Designing a helical minibinder against a Saprospira DUF721 protein

A phenylalanine flanked by a lysine and an arginine gave this site its character, setting an aromatic ring among positive charges. The target was a DUF721 domain-containing protein from Saprospira, possibly a single domain of it, and the binder was a helical design of 85 residues.

Target sequence: MKSLEDLHNSLPYRKSNDDNFGNVLGKMLQVYGLSDKMREFQIRNYWEQQMGPMIAEHTQSIFVKRRKLFVRMRSAPLRQELLYGKAKLLELLNRHLGEEYLKDVVILA

Starting binder sequence: SSEEDKRVMRRMFRVVMKFLRRAAKYANPEDREKILNALREIAEIYDEFQKTGDESAYQKLMKVVKKLGKKLTPDMLKIMELLAQ

Computed backbone of the complex, before any changes:
């Protein structure tokens, strides 16, 4: 008599539901042209919550285009701080998004 | 602008709710109940957003969507993939 374990191991395993659903939502929002905007909202909230008041108050604008985050700041010292930490910032933002969505962070004057 | 962001947020809520209502029509009873419960939660978040304009509504929406995704069967997720095309 085959064990339940043997039968279970012979069946196709299901993928994790949260992996597939993230893809479904992403595809649906892309059809409506909302994919970059969704990431913008997530990043804007992260920026306000985690970057501290100095960075947040001096950020003129944030937007996402073509999987790049654009950050406009007139403060040269603050831009240099962001540039110094660019690789770590990119890693943290993608971790917050739950995927490797962003390809780059671009700091503008 | 704040008004543009609010308009986009309203559109995002409506698109997600419309998609979930459509998906519920194809769901077995167990998955349908889960989708309808998520829709009720999303509708409450949307109502609150319309009163306050608080952009934290986006994070609340995504939390509900992620929780729903963990509860749905793989068969339902396949159906939703087809509907999303």
């Amino acid at each position: 008599m085959k064990s339940l374990e043997d039968l279970h191991n012979s069946l196709p395993y299901r993928k994790s539901n949260d992996d597939n659903f993230g893809n479904v939502l992403g595809k649906m929002l892309q059809v409506y042209g909302l994919s970059d905007k969704m990431r913008e909202f997530q990043i804007r909230n992260y920026w306000e919550q985690q970057m501290g008041p100095m960075i947040a108050e001096h950020t003129q604008s944030i937007f996402v285009k073509r999987r790049k985050l654009f950050v406009r700041m007139r403060s040269a010292p603050l831009r240099q701080e962001l540039l110094y930490g660019k690789a770590k910032l990119l890693e943290l933002l993608n971790r917050h998004l739950g995927e490797e969505y962003l390809k780059d962070v671009v700091i503008l004057a | 602008s704040s008004e543009e962001d609010k308009r986009v947020m309203r559109r995002m809520f409506r698109v997600v709710m419309k998609f979930l209502r459509r998906a519920a029509k194809y769901a077995n009873p167990e998955d349908r109940e889960k989708i309808l419960n998520a829709l009720r939660e999303i509708a409450e978040i949307y109502d609150e957003f319309q009163k306050t304009g608080d952009e934290s509504a986006y994070q609340k929406l995504m939390k509900v969507v992620k929780k729903l995704g963990k509860k749905l069967t793989p068969d339902m997720l396949k159906i939703m993939e087809l509907l999303a095309q």

All structures here were computed, and every outcome rests on a prediction of the interface, with no affinity measured.

That phenylalanine, the target's F41, lay near K37 and R44, where binder helices 1 and 3 approached it. Target M28 and Y32 faced helix 1, while a second phenylalanine, F21, met helices 3 and 4. Each step mutated the current lead, initially the starting design. Mutations always refer to the binder.

1. G69→Y in helix 3 was paired with L77→A in helix 4. G69 had only grazed target F21, whereas L77 had rested against it. Modelled with the target, the variant was seemingly no different as a binder and was not kept. Y69 reached target F21 and V24, and binder K66 joined in at F21, but binder positions 77 and 80 lost that ring and F19 lost target V24. Gains and losses may have cancelled.

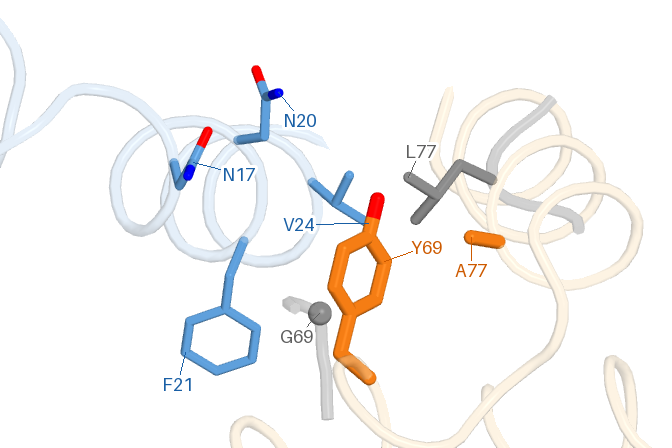
G69→Y and L77→A near target N17, N20, F21 and V24, with old side chains gray, new ones orange and target residues blue, as in every close-up. Dashes in these pictures mark polar contacts in a single prediction; the text goes by what most predictions agree on, which may be fewer bonds.

2. F19→M in helix 1 came with E55→Q in helix 3. F19 had covered target V24 and M28, and E55 had brushed F41 and R44. For this pair, predicted binding got worse, and the model found no reliable placement. Flexible methionine may have filled the hydrophobic patch less well than a ring, though the lost charge at 55 could also have mattered.

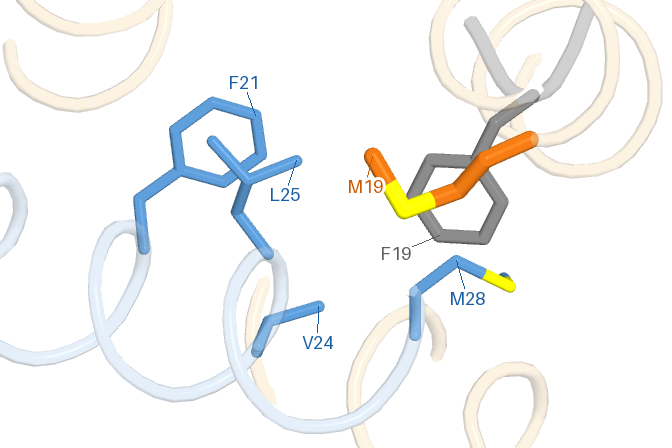
F19→M beside target F21, V24, L25 and M28.

3. M9→K and V15→T both fell in helix 1, where M9 had leaned on target F41 and V15 on M28 and Y32. If tested, the variant would be expected to trail the current lead. Its position on the target was uncertain. Both mutations made nonpolar contacts more polar, and the lysine added positive charge near an already basic patch, so either could have been responsible.

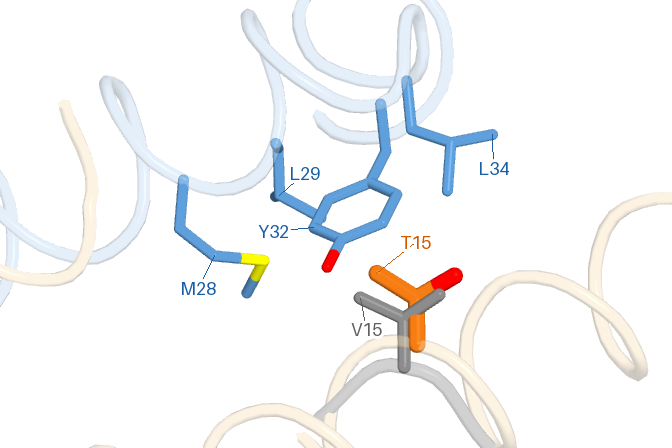
V15→T with target M28, L29, Y32 and L34.

4. V8→E in helix 1 accompanied P74→L in helix 4. V8 had lain against target K37, and P74 had no stable contact. In silico, affinity was on par with the current lead, which stayed. E8 still lay along K37 without forming a salt bridge, and L74 only skimmed target R14 and N17. Simply placing opposite charges together seemed to offer little.

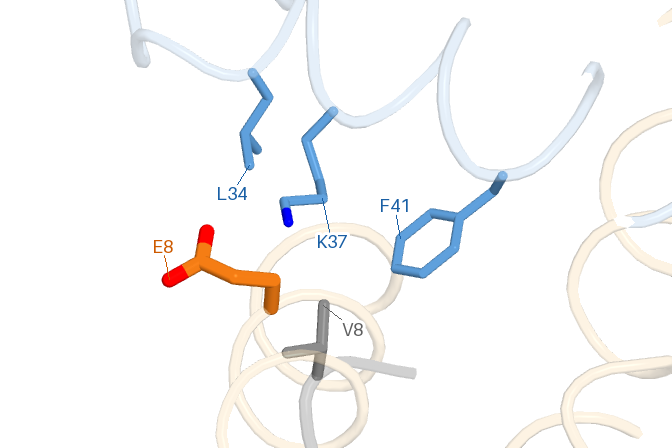
V8→E with target L34, K37 and F41.

5. L68→I in helix 3 and E81→D in helix 4 replaced residues that had touched target F21 and V24, respectively. Together they made for an essentially unchanged binder in the prediction and were not adopted. Both contacts survived, and D81 added a salt bridge to target K27. Exposed ion pairs compete with water, which may explain the lack of benefit.

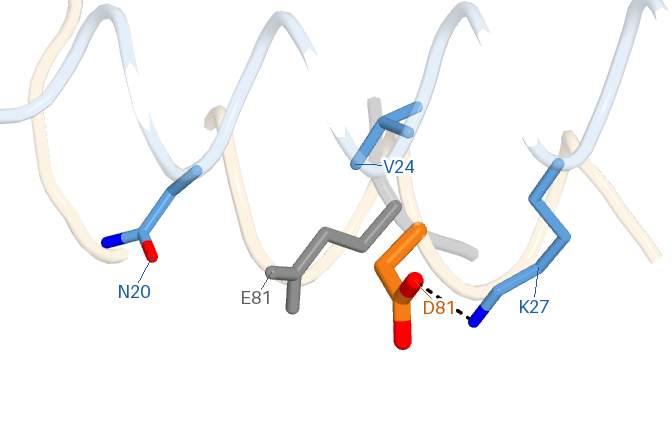
E81→D near target N20, V24 and K27.

6. Q59→N shortened a helix 3 residue that had met target N45, while M80→L altered a helix 4 contact with F21. The computed call was flat binding, so the lead stood. N59 gained a hydrogen bond to N45 and L80 stayed on F21, but binder L77 slipped off that ring. This looked like another even trade.

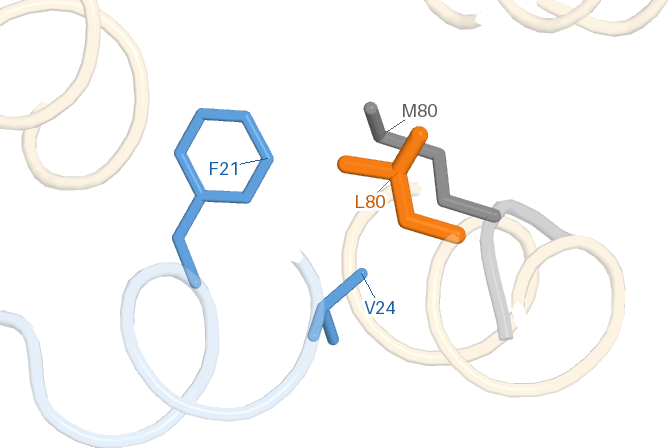
M80→L beside target F21 and V24.

7. D5→N and F19→I both changed helix 1. D5 had formed salt bridges with target K37 and R44 and touched F41, while F19 had lain over V24 and M28. The modelled variant was seemingly a weaker binder, with no trustworthy pose. Asparagine has nearly aspartate's shape but cannot form salt bridges, a plausible cost. However, the ring at 19 was also gone, as in step 2.

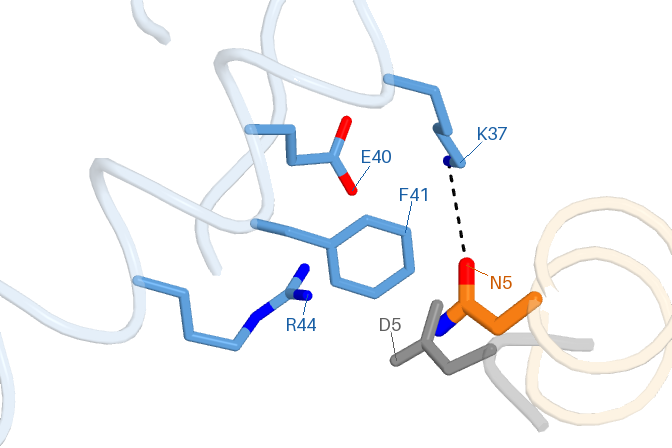
D5→N among target K37, E40, F41 and R44.

8. M12→F in helix 1 was combined with E55→L. M12 had sat against target M38 and F41, and E55 had only fringe contact with F41 and R44. Here predicted binding stayed about where it was, as did the lead. F12 kept M38 and exchanged F41 for target L25 and L29, while L55 picked up F41. Hydrophobic contact seemed to have been redistributed with no net gain.

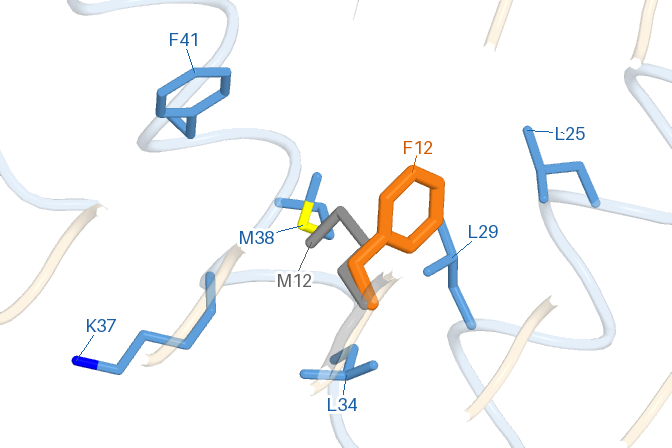
M12→F with target L25, L29, L34, K37, M38 and F41.

9. V8→H was joined by L72→N in a binder loop. V8 had contacted target K37, while L72 had no lasting hold on the target. In a test, this variant should fall behind the current lead, according to the model, which could not place it with confidence. Histidine may have suited the lysine poorly, or L72 may have supported the binder's own fold.

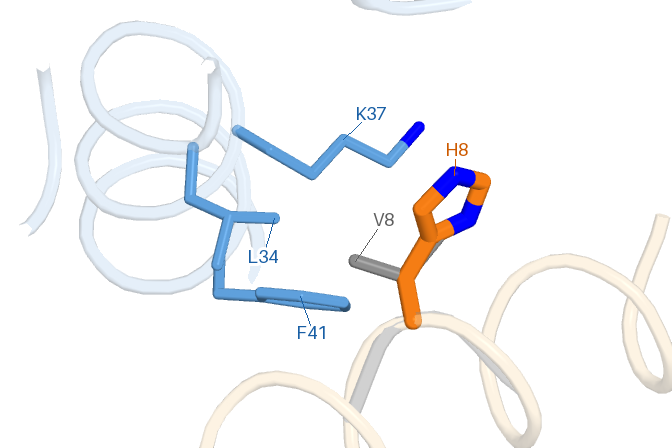
V8→H, laid onto the earlier design's pose, near target L34, K37 and F41.

10. V15→N was paired with K70→E in helix 3. V15 had nestled against target M28 and Y32, and K70 had lain beside D18. In silico, affinity declined relative to the current lead, and no dependable complex emerged. Position 15 had again turned polar against a largely nonpolar surface, but E70 could equally have repelled target D18.

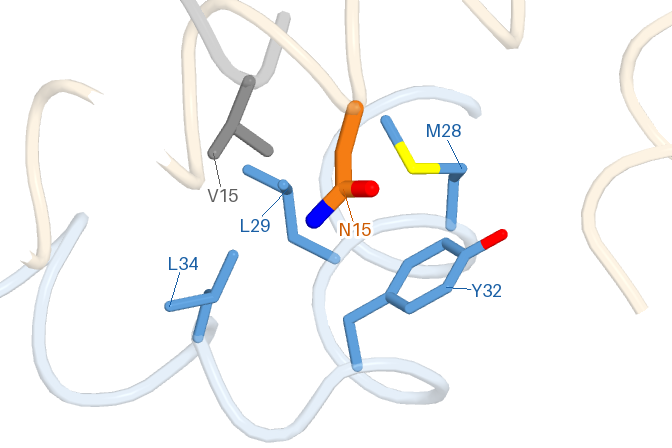
V15→N facing target M28, L29, Y32 and L34.

11. Y58→R in helix 3 came with A84→V in helix 4. Y58 had packed against target M38, F41 and Q42, hydrogen bonding to Q42 and the M38 backbone. A84 had touched M28. The pair made for a far worse predicted binder, without a settled pose. Trading a well-embedded ring for a charge was probably costly, and valine may have crowded M28.

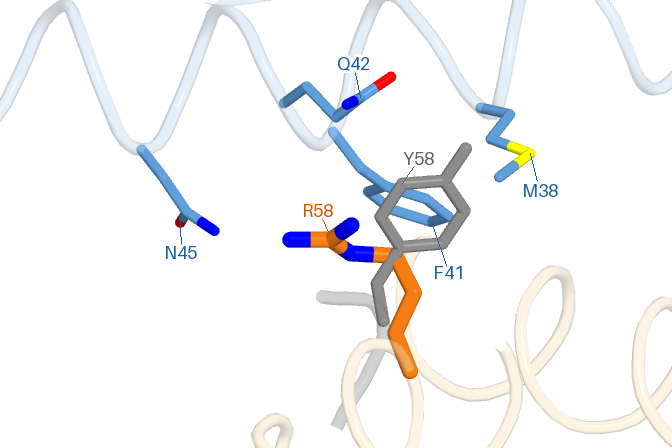
Y58→R beside target M38, F41, Q42 and N45.

12. V8→D and M9→L changed helix 1 neighbours that had contacted target K37 and F41, respectively. The computed call was that binding went up, and this variant became the current lead. D8 formed a salt bridge with K37, L9 kept F41, and binder M12 now reached K37 too. The shorter acid may have positioned its charge better than glutamate had in step 4, although leucine's contribution could not be separated.

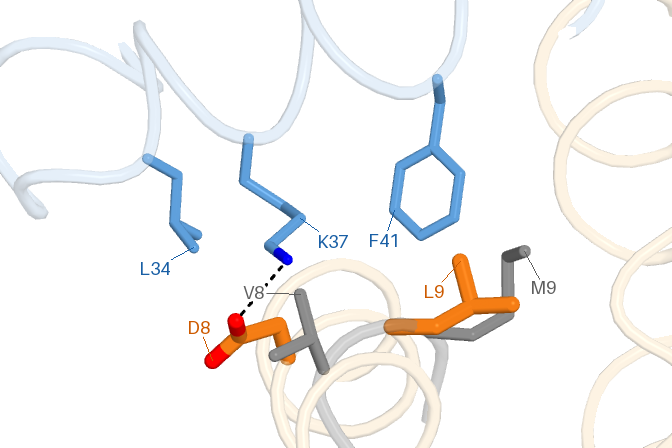
V8→D and M9→L with target L34, K37 and F41.

13. V16→G in helix 1 accompanied L77→N. V16 had lightly touched target L25, M28 and L29, and L77 had rested on F21. In the modelled complex, the variant appeared to be a weaker binder. G16 scarcely reached M28, and N77 only brushed F21 and V24. Glycine may have loosened the helix. Losing leucine at 77 was a less certain cause, since step 1 had tolerated it, albeit with Y69 covering F21.

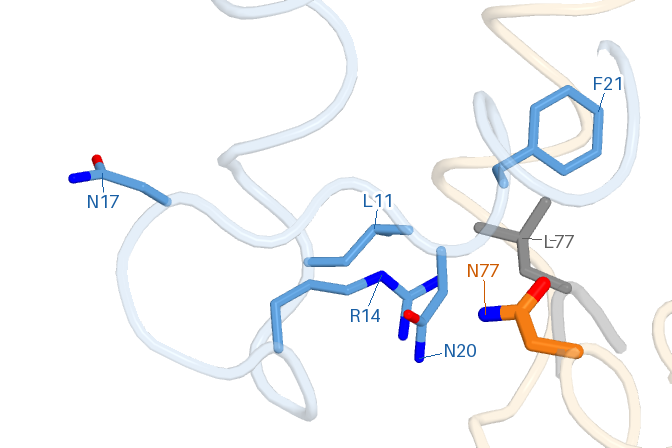
L77→N near target L11, R14, N17, N20 and F21.

14. M12→F returned, now with L72→H. In the current lead, M12 had touched target L29, K37, M38 and F41, while L72 still made no regular contact. Predicted binding got much worse, and the pose became unreliable. Because F12 had been tolerated in step 8, suspicion fell on the loop, also altered in step 9. Alternatively, the ring may have fitted poorly alongside D8 and L9, or without L55.

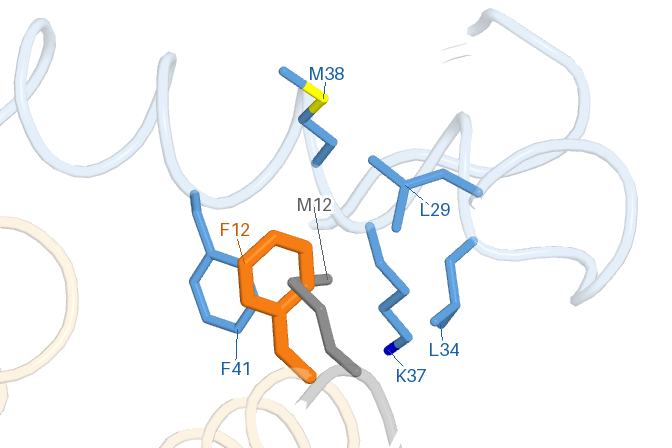
M12→F among target L29, L34, K37, M38 and F41.

15. V15→A was combined with V65→L in helix 3. V15 had been against target M28, L29 and Y32, and V65 against F21. If tested, the variant would be expected to come out ahead, and it became the current lead. A15 retained only Y32, while L65 spanned F21 and L25. Alanine is nonpolar and favors helices, and the longer leucine may have filled space better, but neither was tried alone.

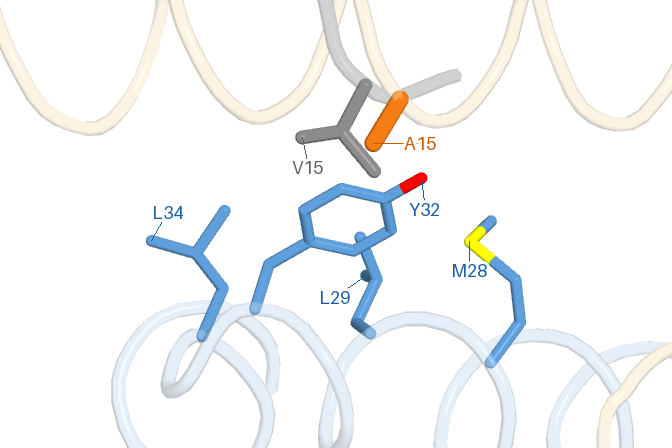
V15→A beside target M28, L29, Y32 and L34.

16. E55→L and Y58→F both lay in helix 3. In this lead, E55 had no consistent target contact, while Y58 touched F41 and hydrogen bonded to the M38 backbone. In silico, affinity improved, and both mutations were carried forward. F58 gave up the hydrogen bond but packed against target M38, F41 and Q42, perhaps seating better without the hydroxyl. L55 made no persistent contact, though an indirect contribution remained possible.

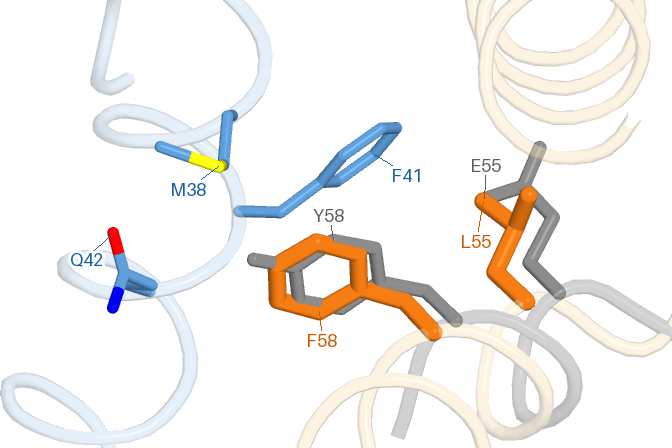
Y58→F and E55→L near target M38, F41 and Q42.

17. L9→F and A15→G altered the helix 1 contacts with target F41 and Y32, respectively. They made for a far worse binder in the prediction. F9 still met F41, but G15 hardly reached M28 or Y32. Binder V16 gained target M28, while E81 lost a salt bridge it had been making to K27. Glycine may have weakened both helix and packing, or the larger ring may have shifted the binder.

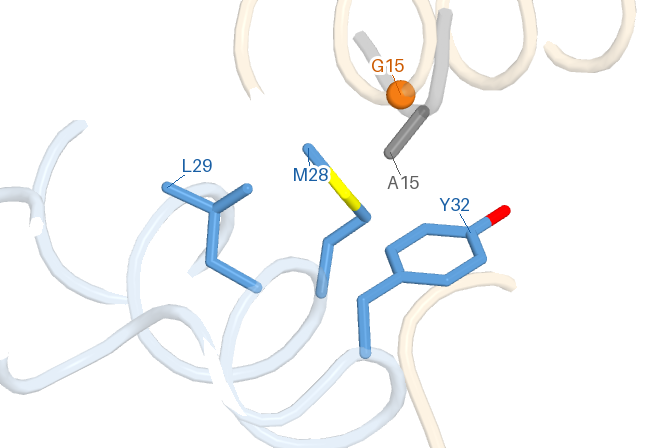
A15→G facing target M28, L29 and Y32.

18. Q59→A and A84→L replaced residues that had touched target N45 and M28, respectively. The computed call was that binding fell sharply. A59 nearly lost N45, while L84 spread across target V24, K27 and M28. Binder V16, M62 and M80 gained contacts, but D8 lost target L34, M12 lost L29, and the E81 bridge to K27 broke. As in step 11, extra bulk at 84 may have disturbed the fit, though both variants carried a second mutation.

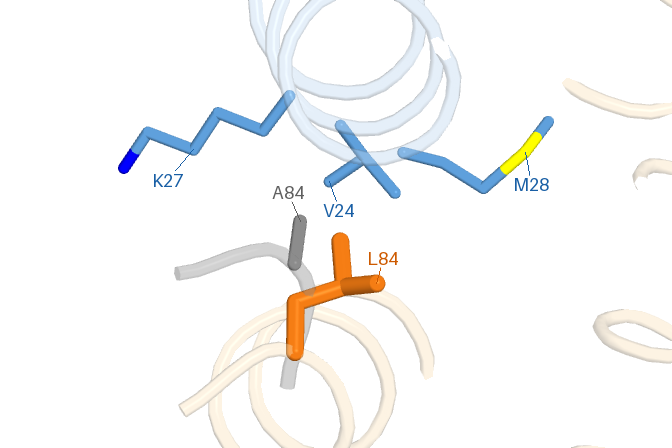
A84→L against target V24, K27 and M28.

The best design overall came from step 16 and carried V8→D, M9→L, V15→A, E55→L, Y58→F and V65→L. It was predicted to bind far better than the starting design, with a confidently modelled interface.

Final binder sequence: SSEEDKRDLRRMFRAVMKFLRRAAKYANPEDREKILNALREIAEIYDEFQKTGDLSAFQKLMKVLKKLGKKLTPDMLKIMELLAQ

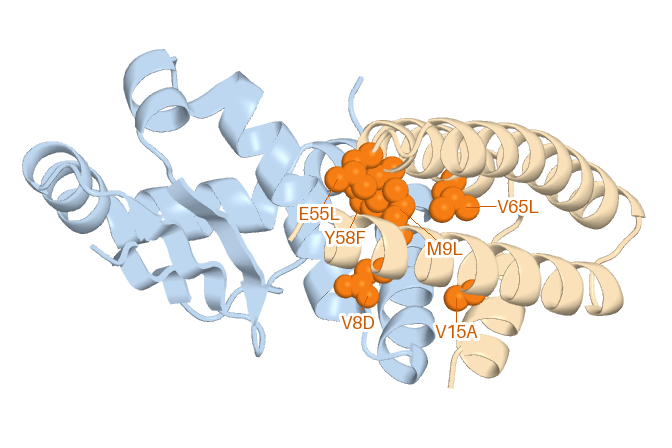
The whole final complex, with the target pale blue, the binder pale orange and side chains that differ from the start as orange spheres.

Since every step changed two residues, single-position preferences remained inferences. The predictions favored aspartates at binder positions 5 and 8, both pairing with target K37 and D5 also with R44. Around target M38 and F41, they favored nonpolar packing from L9, M12 and F58. Along the rest of helix 1, R11 bonded to the target's Y32 backbone, a small nonpolar residue at 15 met that tyrosine, and an aromatic ring at 19 covered V24 and M28.

Target F21 was best served in the models by a hydrophobic cluster of binder L65, L68, L77 and M80. At the margins, binder Q59 met target N45, K70 met D18, E81 paired with K27, and a small A84 fitted against M28.

The predictions argued against polar residues at 15, glycine at 15 or 16, positive charge at 9 or 58, neutralizing D5, enlarging A84, and replacing F19 or the loop's L72. Overall, they favored snug nonpolar packing along the target's helices, with well-placed acids at the basic patch.